Fitting a minibinder to a TonB C-terminal domain-containing protein from Croceicoccus

A binder for this site on the Croceicoccus TonB C-terminal domain-containing protein has to satisfy several kinds of chemistry at once. Exposed strands offer backbone hydrogen bonds, helices mix aliphatic side chains with histidines and aspartates, and the surrounding loops carry both charges. The problem is to cover the nonpolar surface without leaving its polar neighbours unpaired.

The target sequence is: MKYVTKTTACIMAVAMLTWSPPSLAGDEEIIVEAQPEMAIWVDKVSDDLSSTFERTRLPSLNAIPSDYAQVQFTCDENGKPTDIALVRKSRSAWIDRAALRSVRSIKTMYPLPASVRKGQRYQADFIFAENERAYDRVADAVHESHVRRLAAGDRTVIALAVTRPAG

The starting minibinder, of 75 residues, is: QDSLKVKLKDLRRMLKSKISPDEEMVWIEKDDNPVSFYIRKDKNGNEELVLIMYYKDENGKFKSQIFIIPAKLLQ

Predicted structure:
């Protein structure tokens, strides 16, 4: 005890019987609260992307398989998406084109949450699913893709969920 | 996912990695949501640990959440 006062020395001996040193444990947990402005921003942008994705005309003659596409991008100085890349192609060129167009159609990403750093990368996961069971299967594949990407040391992204049900 | 429960020793280890502001590291534990992190400075020059957590919400949508921990709370 580095600076125990003369009276505290006797009390600290008693306190040591009831208390383990916190620095030695290191296993204690703390609860950290999320930044609420991030969740609000993510939901807003994801909803805008979903609206565009939902309004994209389906081809009348071709069945579109349940699958996902992934598009990465950053934000330029005007709040526009830039450096847009389809980093995972789906099994459907229609899903891929609809995903790219949805990102390109963002009018503005502003205001960005204050917690976001300059040059932050974003990834939109576009899910097209025929029914709820297909959605669950595809969503699990999206989750696994993120786990695998992170384990491979790929750059951190802020993930945006974009969904369109078939029908 | 409005909150994150995390061991203090893990946060201290993340801070001690001393990665540059342009770098990030990933923390994946079995059965936990994956977390990536980086270290930045606030407007006063104090270090902050920034964690980005990935999770599926109740509707199965894969999302990110961000947490900011001042380094002084981990000293």
């Amino acid at each position: 005890m580095k600076y125990v006062t003369k009276t505290t020395a006797c009390i600290m001996a008693v306190a040591m019987l009831t208390w383990s040193p916190p620095s030695l444990a290191g296993d204690e947990e703390i609860i950290v609260e999320a930044q609420p402005e991030m969740a609000i921003w993510v939901d807003k942008v994801s909803d805008d992307l979903s609206s565009t994705f939902e309004r994209t005309r389906l081809p009348s003659l071709n069945a579109i398989p349940s699958d996902y596409a992934q598009v990465q991008f950053t934000c330029d100085e005007n709040g526009k998406p830039t450096d847009i890349a389809l980093v995972r192609k789906s099994r459907s060129a229609w899903i891929d084109r609809a995903a790219l167009r949805s990102v390109r159609s963002i009018k503005t990403m502003y205001p960005l949450p204050a917690s976001v750093r300059k040059g932050q990368r974003y990834q939109a996961d576009f899910i097209f699913a025929e029914n709820e069971r297909a959605y669950d299967r595809v969503a699990d594949a999206v989750h696994e893709s993120h786990v695998r990407r992170l384990a491979a040391g790929d750059r951190t992204v802020i993930a945006l969920a974009v969904t369109r049900p078939a029908g | 996912q409005d909150s994150l429960k995390v061991k203090l020793k893990d946060l201290r280890r993340m801070l001690k990695s001393k990665i540059s502001p342009d770098e990030e590291m990933v923390w994946i534990e079995k059965d936990d949501n994956p977390v990536s992190f980086y270290i930045r400075k606030d407007k006063n020059g104090n270090e902050e640990l920034v964690l980005i957590m990935y999770y599926k919400d109740e509707n199965g949508k894969f999302k990110s959440q961000i947490f900011i921990i001042p380094a002084k709370l981990l000293q």

At the start, the binder's first strand pairs with target I30 and V32, its fifth strand runs past target Q35 and A159, and its middle strands face target L150 and T156. Each step makes one or more changes to the running best, initially this starting design. All structures and outcomes are computed rather than measured, and reflect how a predictive model judges each variant's interface.

The first step makes K16D in the binder's helix, where the lysine has no lasting contact with the target. After K16D, the binder is predicted to bind much as before. The aspartate finds no partner either, which probably explains why reversing the charge matters so little. The starting design remains the running best.

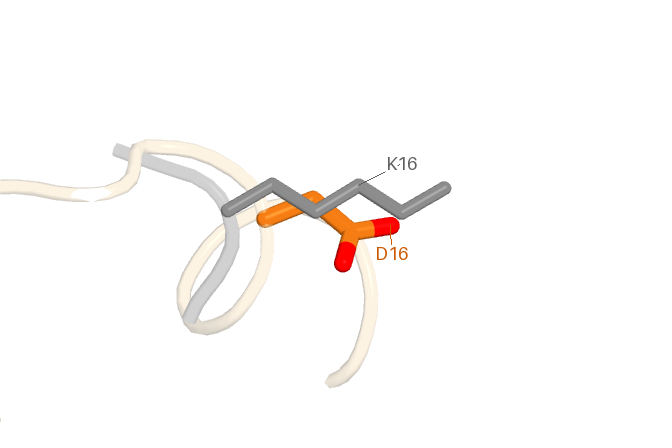
The K16D site, with no target residue near enough to draw; close-ups show the old side chain in gray, the new one in orange and target residues in blue. Only one of the repeated predictions is pictured each time, with dashes for its possible hydrogen bonds; the text follows the consensus of the predictions, so the two can differ.

The next step combines F62L and I66M in the fifth strand. F62 rests against target V142, H143, H146 and A159, while I66 pairs its backbone with target Q35 and touches M38 and S115. The computed verdict on the pair is improved binding, and both changes are carried forward. L62 sits against target A139, V142 and H143, and M66 keeps the old contacts while adding packing against Q35. Elsewhere, binder S3, K7 and D32 gain contacts, and K61 and S64 lose some packing. A smaller leucine may suit the helix surface, and a flexible methionine may follow the target more closely, but neither can be credited alone.

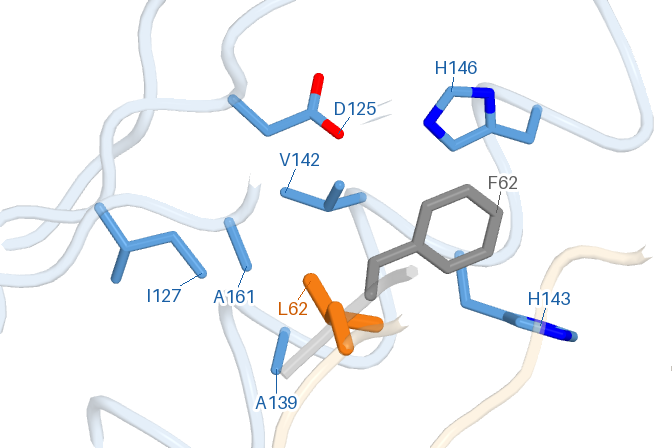
F62L beside target A139, V142, H143 and H146.

Y54L alters the fourth strand, where the tyrosine lies against target H146, L150, V157 and A159, hydrogen bonds to the V157 backbone, and bonds through its own backbone to target H143. The predicted affinity of this variant, set against the running best, comes out ahead, and Y54L is kept. L54 touches only target H146, but the binder shifts so that its K61, K63 and S64 meet target A161, V42 and I158 respectively, at the cost of some contacts elsewhere. Removing the bulky ring plausibly lets the fifth strand settle more closely.

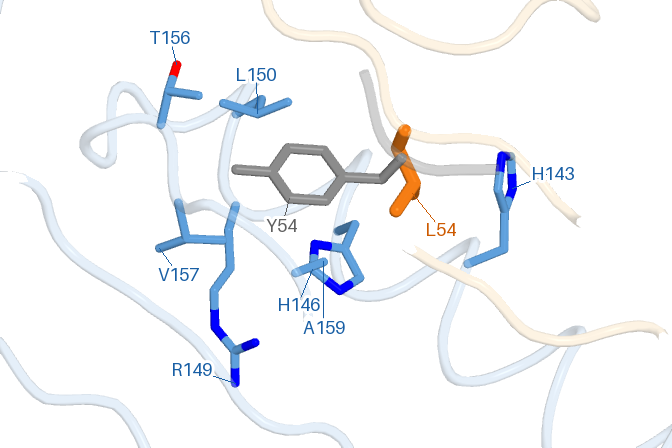
Y54L among target H143, H146, L150, V157 and A159.

R13K and S36Q come together. R13, in the binder's helix, only grazes target S20, while S36, in the third strand, touches and hydrogen bonds to target T156. Once these changes are made, the binder is expected to grip more loosely than the running best does, so neither is kept. K13 has no stable contact, and Q36 retains T156 while reaching target L150 and the D154 backbone. These added contacts do not explain the loss, although glutamine may be too long for the space.

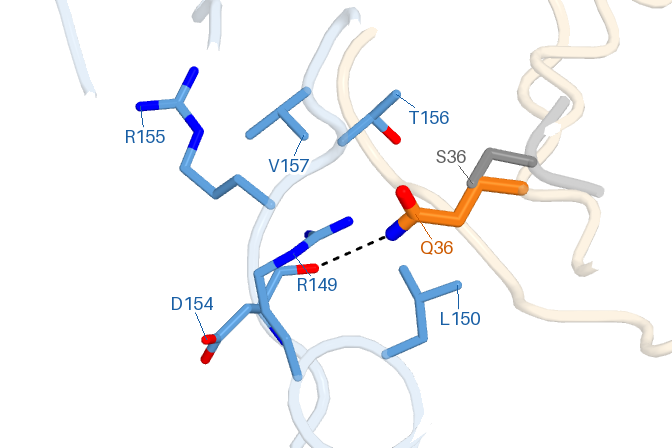
S36Q with target L150, D154 and T156.

Another step pairs Y38F with G60R. Y38, in the third strand, leans on target R117 and hydrogen bonds to the S115 backbone, and the backbone of G60, in the fifth, bonds to target Y135. After both changes, predicted binding is about the same, and the running best stands. F38 keeps R117 but loses the hydrogen bond, whereas R60 adds packing against Y135 and salt bridges to target E132 and D136. Gain and loss may cancel, or both may be small.

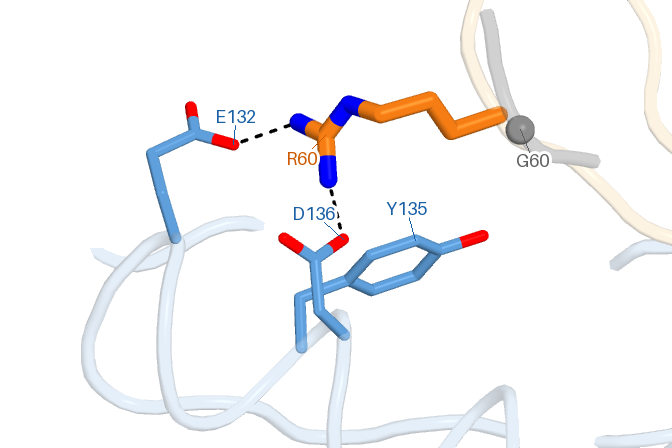
G60R near target E132, Y135 and D136.

L8E and S36N follow. L8, in the binder's helix, pairs its backbone with target E28 and lies against E28 and I30, while S36 holds target T156. The model's verdict is reduced binding, and the pair is dropped. E8 keeps the backbone bond but puts a negative charge beside E28, and N36 still bonds to T156. The binder shifts, losing contact with target V147 and A139. Charge repulsion is a reasonable explanation, though this is also another setback involving a larger residue at position 36.

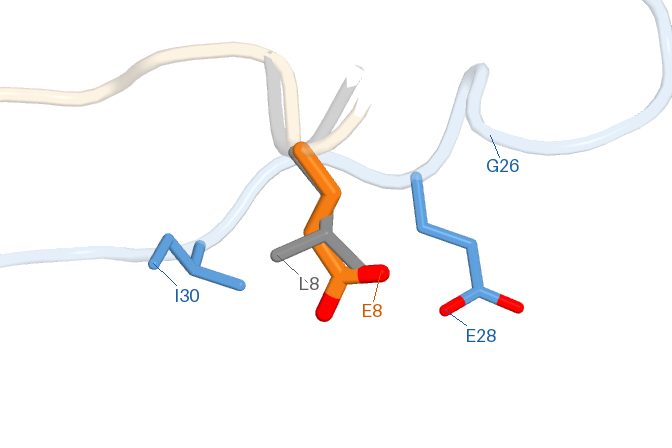
L8E next to target G26, E28 and I30.

V6I changes a first-strand residue whose backbone pairs with target I30. The modelled affinity of the variant comes out even with the running best, so valine stays. Isoleucine preserves the same pairing, and its extra carbon appears to find nothing useful to touch.

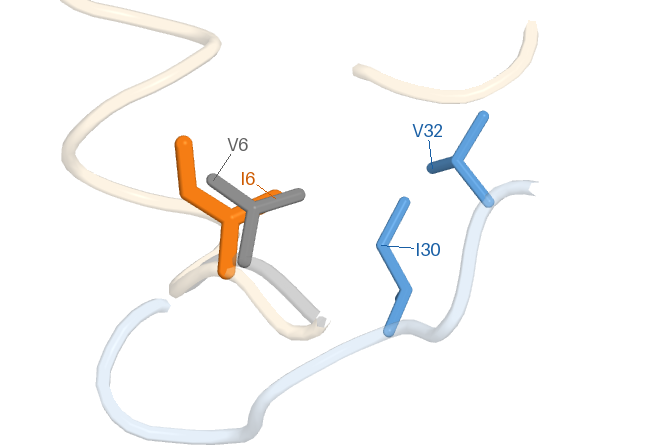
V6I alongside target I30 and V32.

P34L replaces a loop proline that rests on target V147 and L150. Once it is made, the binder is predicted to hold about as tightly as the running best does, and the change is not adopted. Leucine also reaches target H146, but the binder shifts, and its E24 loses a salt bridge to target R117 and a hydrogen bond to T156. The extra packing may be offset by those losses.

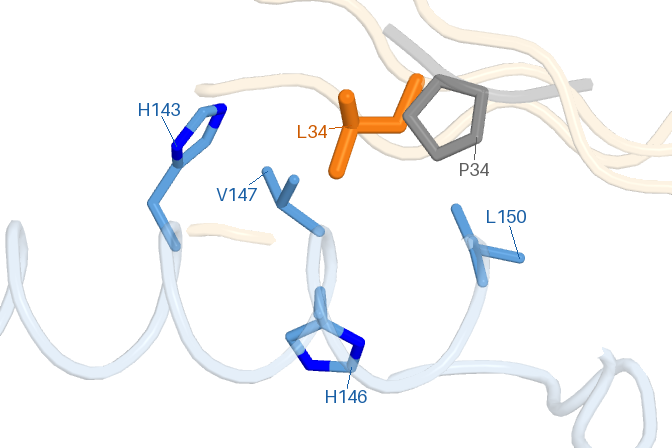
P34L facing target H143, H146, V147 and L150.

K9S removes a helix lysine that pairs its backbone with target G26 and forms a salt bridge with D27. After K9S, the binder is expected to bind as before, and the running best is retained. Serine gives up those interactions but hydrogen bonds to D27, suggesting that a neutral polar group can stand in for the charge.

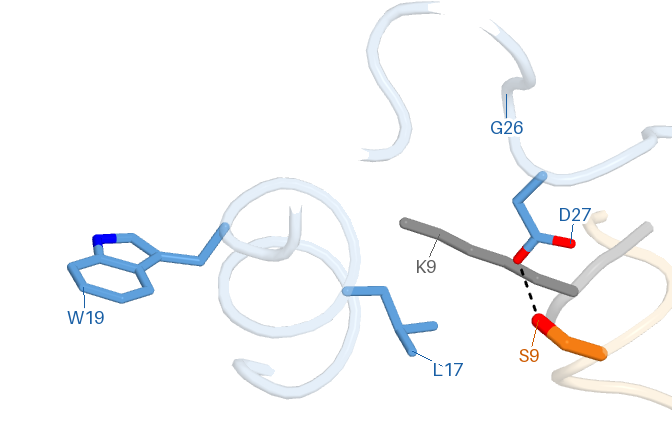
K9S with target L17, W19, G26 and D27.

D2N falls in the binder's N-terminal loop, where the aspartate's backbone pairs with target A34. The predicted verdict is unchanged binding, so D2 remains. Asparagine makes the same bond, which presumably depends little on side-chain charge.

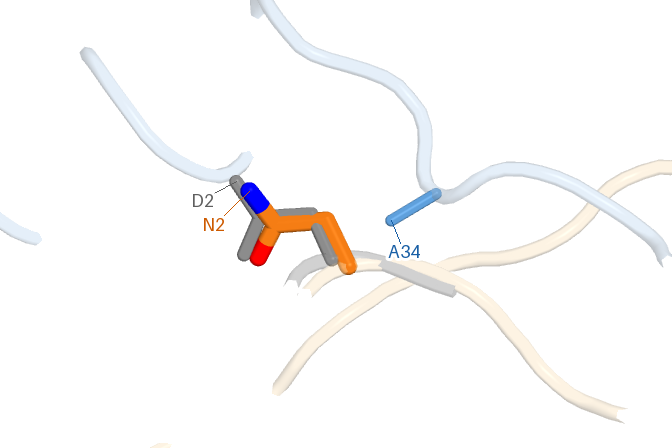
D2N beside target A34.

S64A concerns a fifth-strand serine that touches target I158 and bonds to the A159 backbone through both its own backbone and its hydroxyl. The variant's computed affinity falls behind that of the running best, and serine is kept. Alanine still touches I158, but the bonding to A159 disappears. The binder shifts, gaining contacts with target H143 and H146 while losing others with T156 and Y135. The hydroxyl probably helps hold this strand in register.

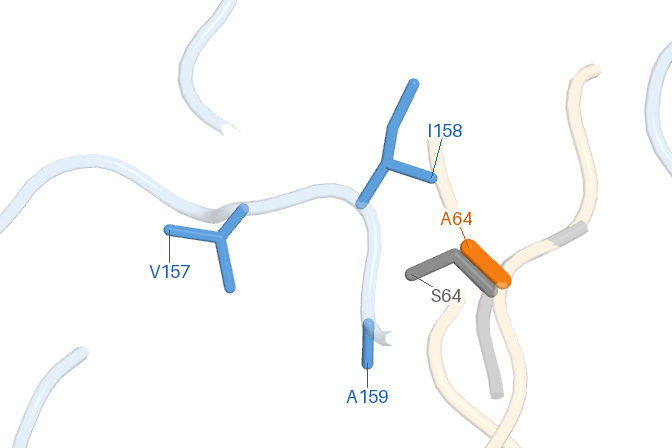
S64A against target V157, I158 and A159.

S3T is then combined with L8K. S3, in the first strand, only brushes target I31 through A34, while L8 contacts target E28 and I30. With both in place, the modelled grip is about as tight as that of the running best, and neither is carried forward. T3 rests against target I31 and E33, and K8 keeps leucine's contacts while adding a salt bridge to E28. That bridge may barely repay the cost of shedding water from its charges.

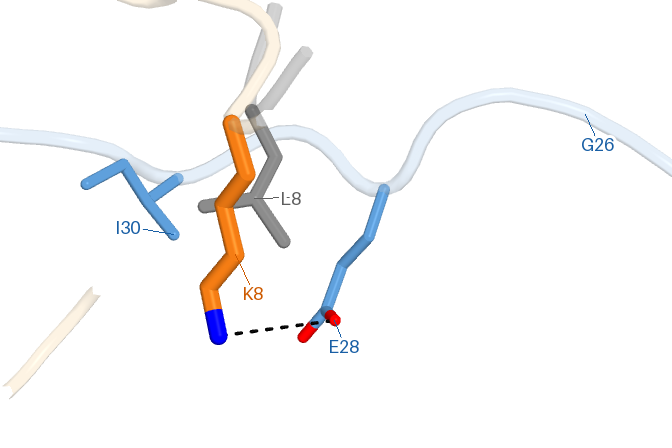
L8K near target G26, E28 and I30.

E23L and I52T alter a loop glutamate that scarcely reaches target R117 and a fourth-strand isoleucine lying against target T156. After these changes, the binder is predicted to bind more loosely, and both are discarded. L23 has no persistent contact and T52 still touches T156, but the binder shifts away from target V147 and A139. Either the reduced nonpolar surface at 52 or the lost negative charge near R117 could be responsible.

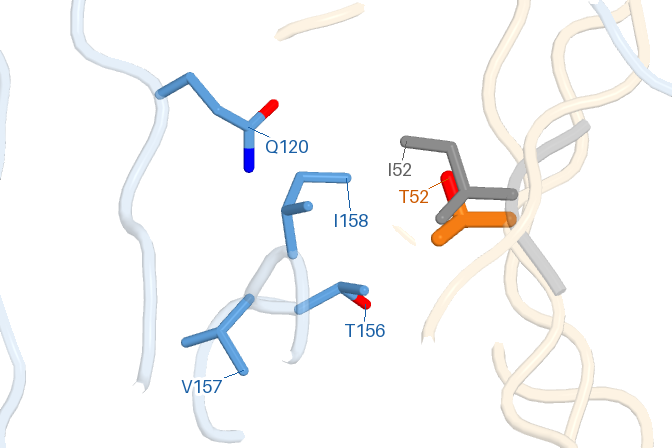
I52T with target Q120, T156, V157 and I158.

K63A and I69F both lie in the fifth strand. K63 touches target V42 and forms a salt bridge with D43, and I69 rests on target V32. The computed verdict is weaker binding, leaving the running best in place. A63 makes only glancing contact with target V42 and A159, whereas F69 still meets V32. Losing the lysine's bridge and packing seems the likelier cause, though the phenylalanine is not tested alone.

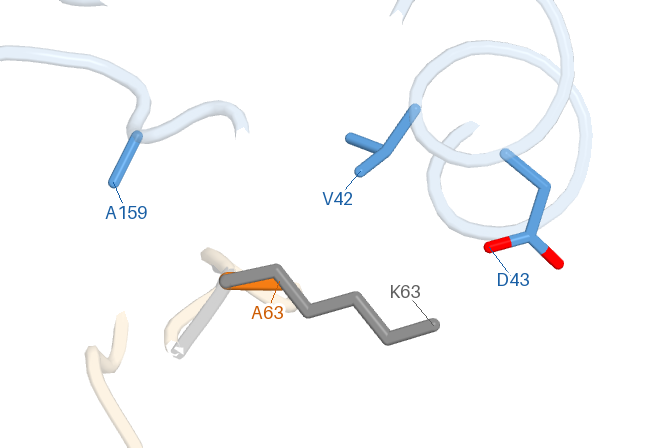
K63A opposite target V42, D43 and A159.

L8Y and E23W put aromatic rings in place of the helix leucine that contacts target E28 and I30 and the loop glutamate on the fringe of target R117. The predicted affinity comes out far behind the running best, and the variant is set aside. The model cannot place this binder reliably, so no contacts are available to explain the result. Either ring might be too bulky, and the charge at position 23 is again removed.

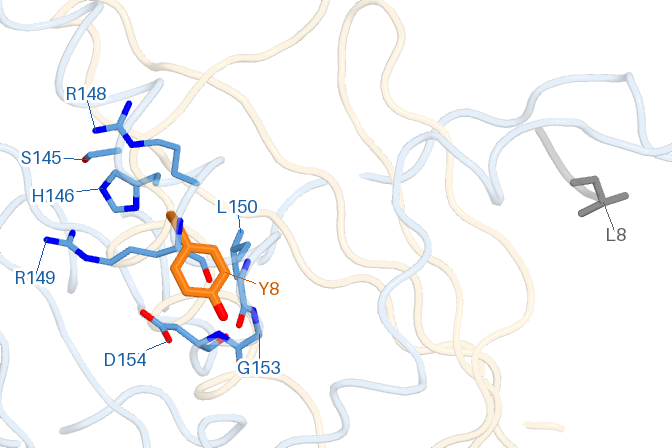
L8Y, with the variant laid onto the earlier design's pose and target residues including H146, R149 and L150 drawn.

R13E and K56E each reverse a positive charge. R13 skims target S20, and K56, in the fourth strand, forms a salt bridge with target D140. Once both are made, the binder is expected to grip far more loosely than the running best does, and neither is kept. E13 has no settled contact, while E56 sits close to D140, and the shifted binder loses target V147 and A139. Turning attraction into repulsion at 56 is the probable cause, although a contribution from 13 cannot be excluded.

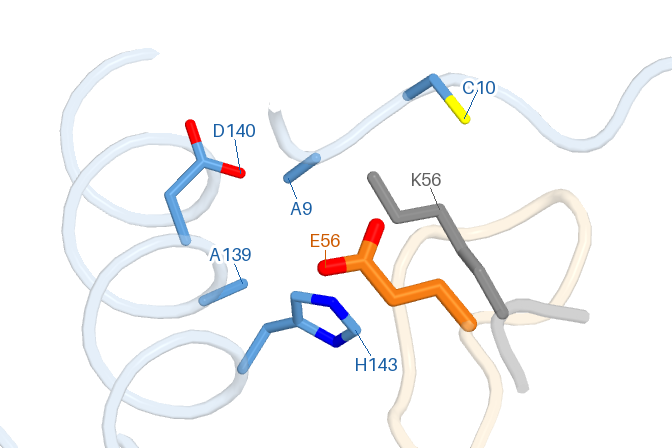
K56E, with the old binder laid onto the new pose, near target A139, D140 and H143.

K7H and R13F change a first-strand lysine in faint contact with target G26 through E29 and the helix arginine near target S20. After them, the binder is predicted to bind as before, so the running best is unchanged. H7 lies against target E29 and F13 finds no regular partner. Binder K9 loses its bonds to target G26 and D27, which fits the earlier suggestion that they are dispensable.

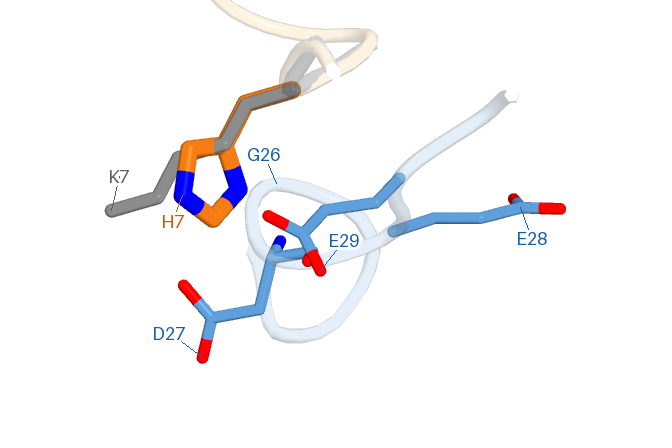
K7H beside target G26, D27, E28 and E29.

The best design overall carries F62L, I66M and Y54L, and it is predicted to bind far better than the start, with a confidently modelled interface. Its sequence is: QDSLKVKLKDLRRMLKSKISPDEEMVWIEKDDNPVSFYIRKDKNGNEELVLIMLYKDENGKLKSQMFIIPAKLLQ

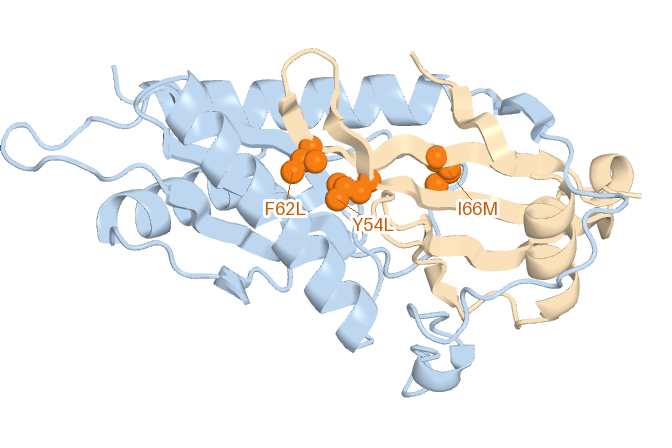
The whole final complex, with the target in pale blue, the binder in pale orange and the side chains that differ from the start as orange spheres.

The predictions favor a binder that pairs its backbone with the target's strands and fills the space nearby with moderately sized nonpolar side chains. Binder positions 2, 4, 6 and 8 pair with the stretch from target A34 back to E28, while the fourth and fifth strands supply most of the side chains that appear to matter. Leucine is favored over tyrosine at binder position 54, against target H146, and leucine at 62 with methionine at 66 is favored as a pair. Serine at 64 provides a hydroxyl for the target A159 backbone. Lysines at 56 and 63 suit target D140 and D43, though that evidence comes from paired changes.

With the same caution, the predictions favor keeping a small serine at binder position 36, isoleucine at 52 and glutamate at 23. They disfavor acidic residues facing target E28 or D140, and large aromatics placed together at binder positions 8 and 23. Variants that add peripheral salt bridges or packing bring no predicted gain here, so a new contact is best judged by whether the rest of the binder stays seated.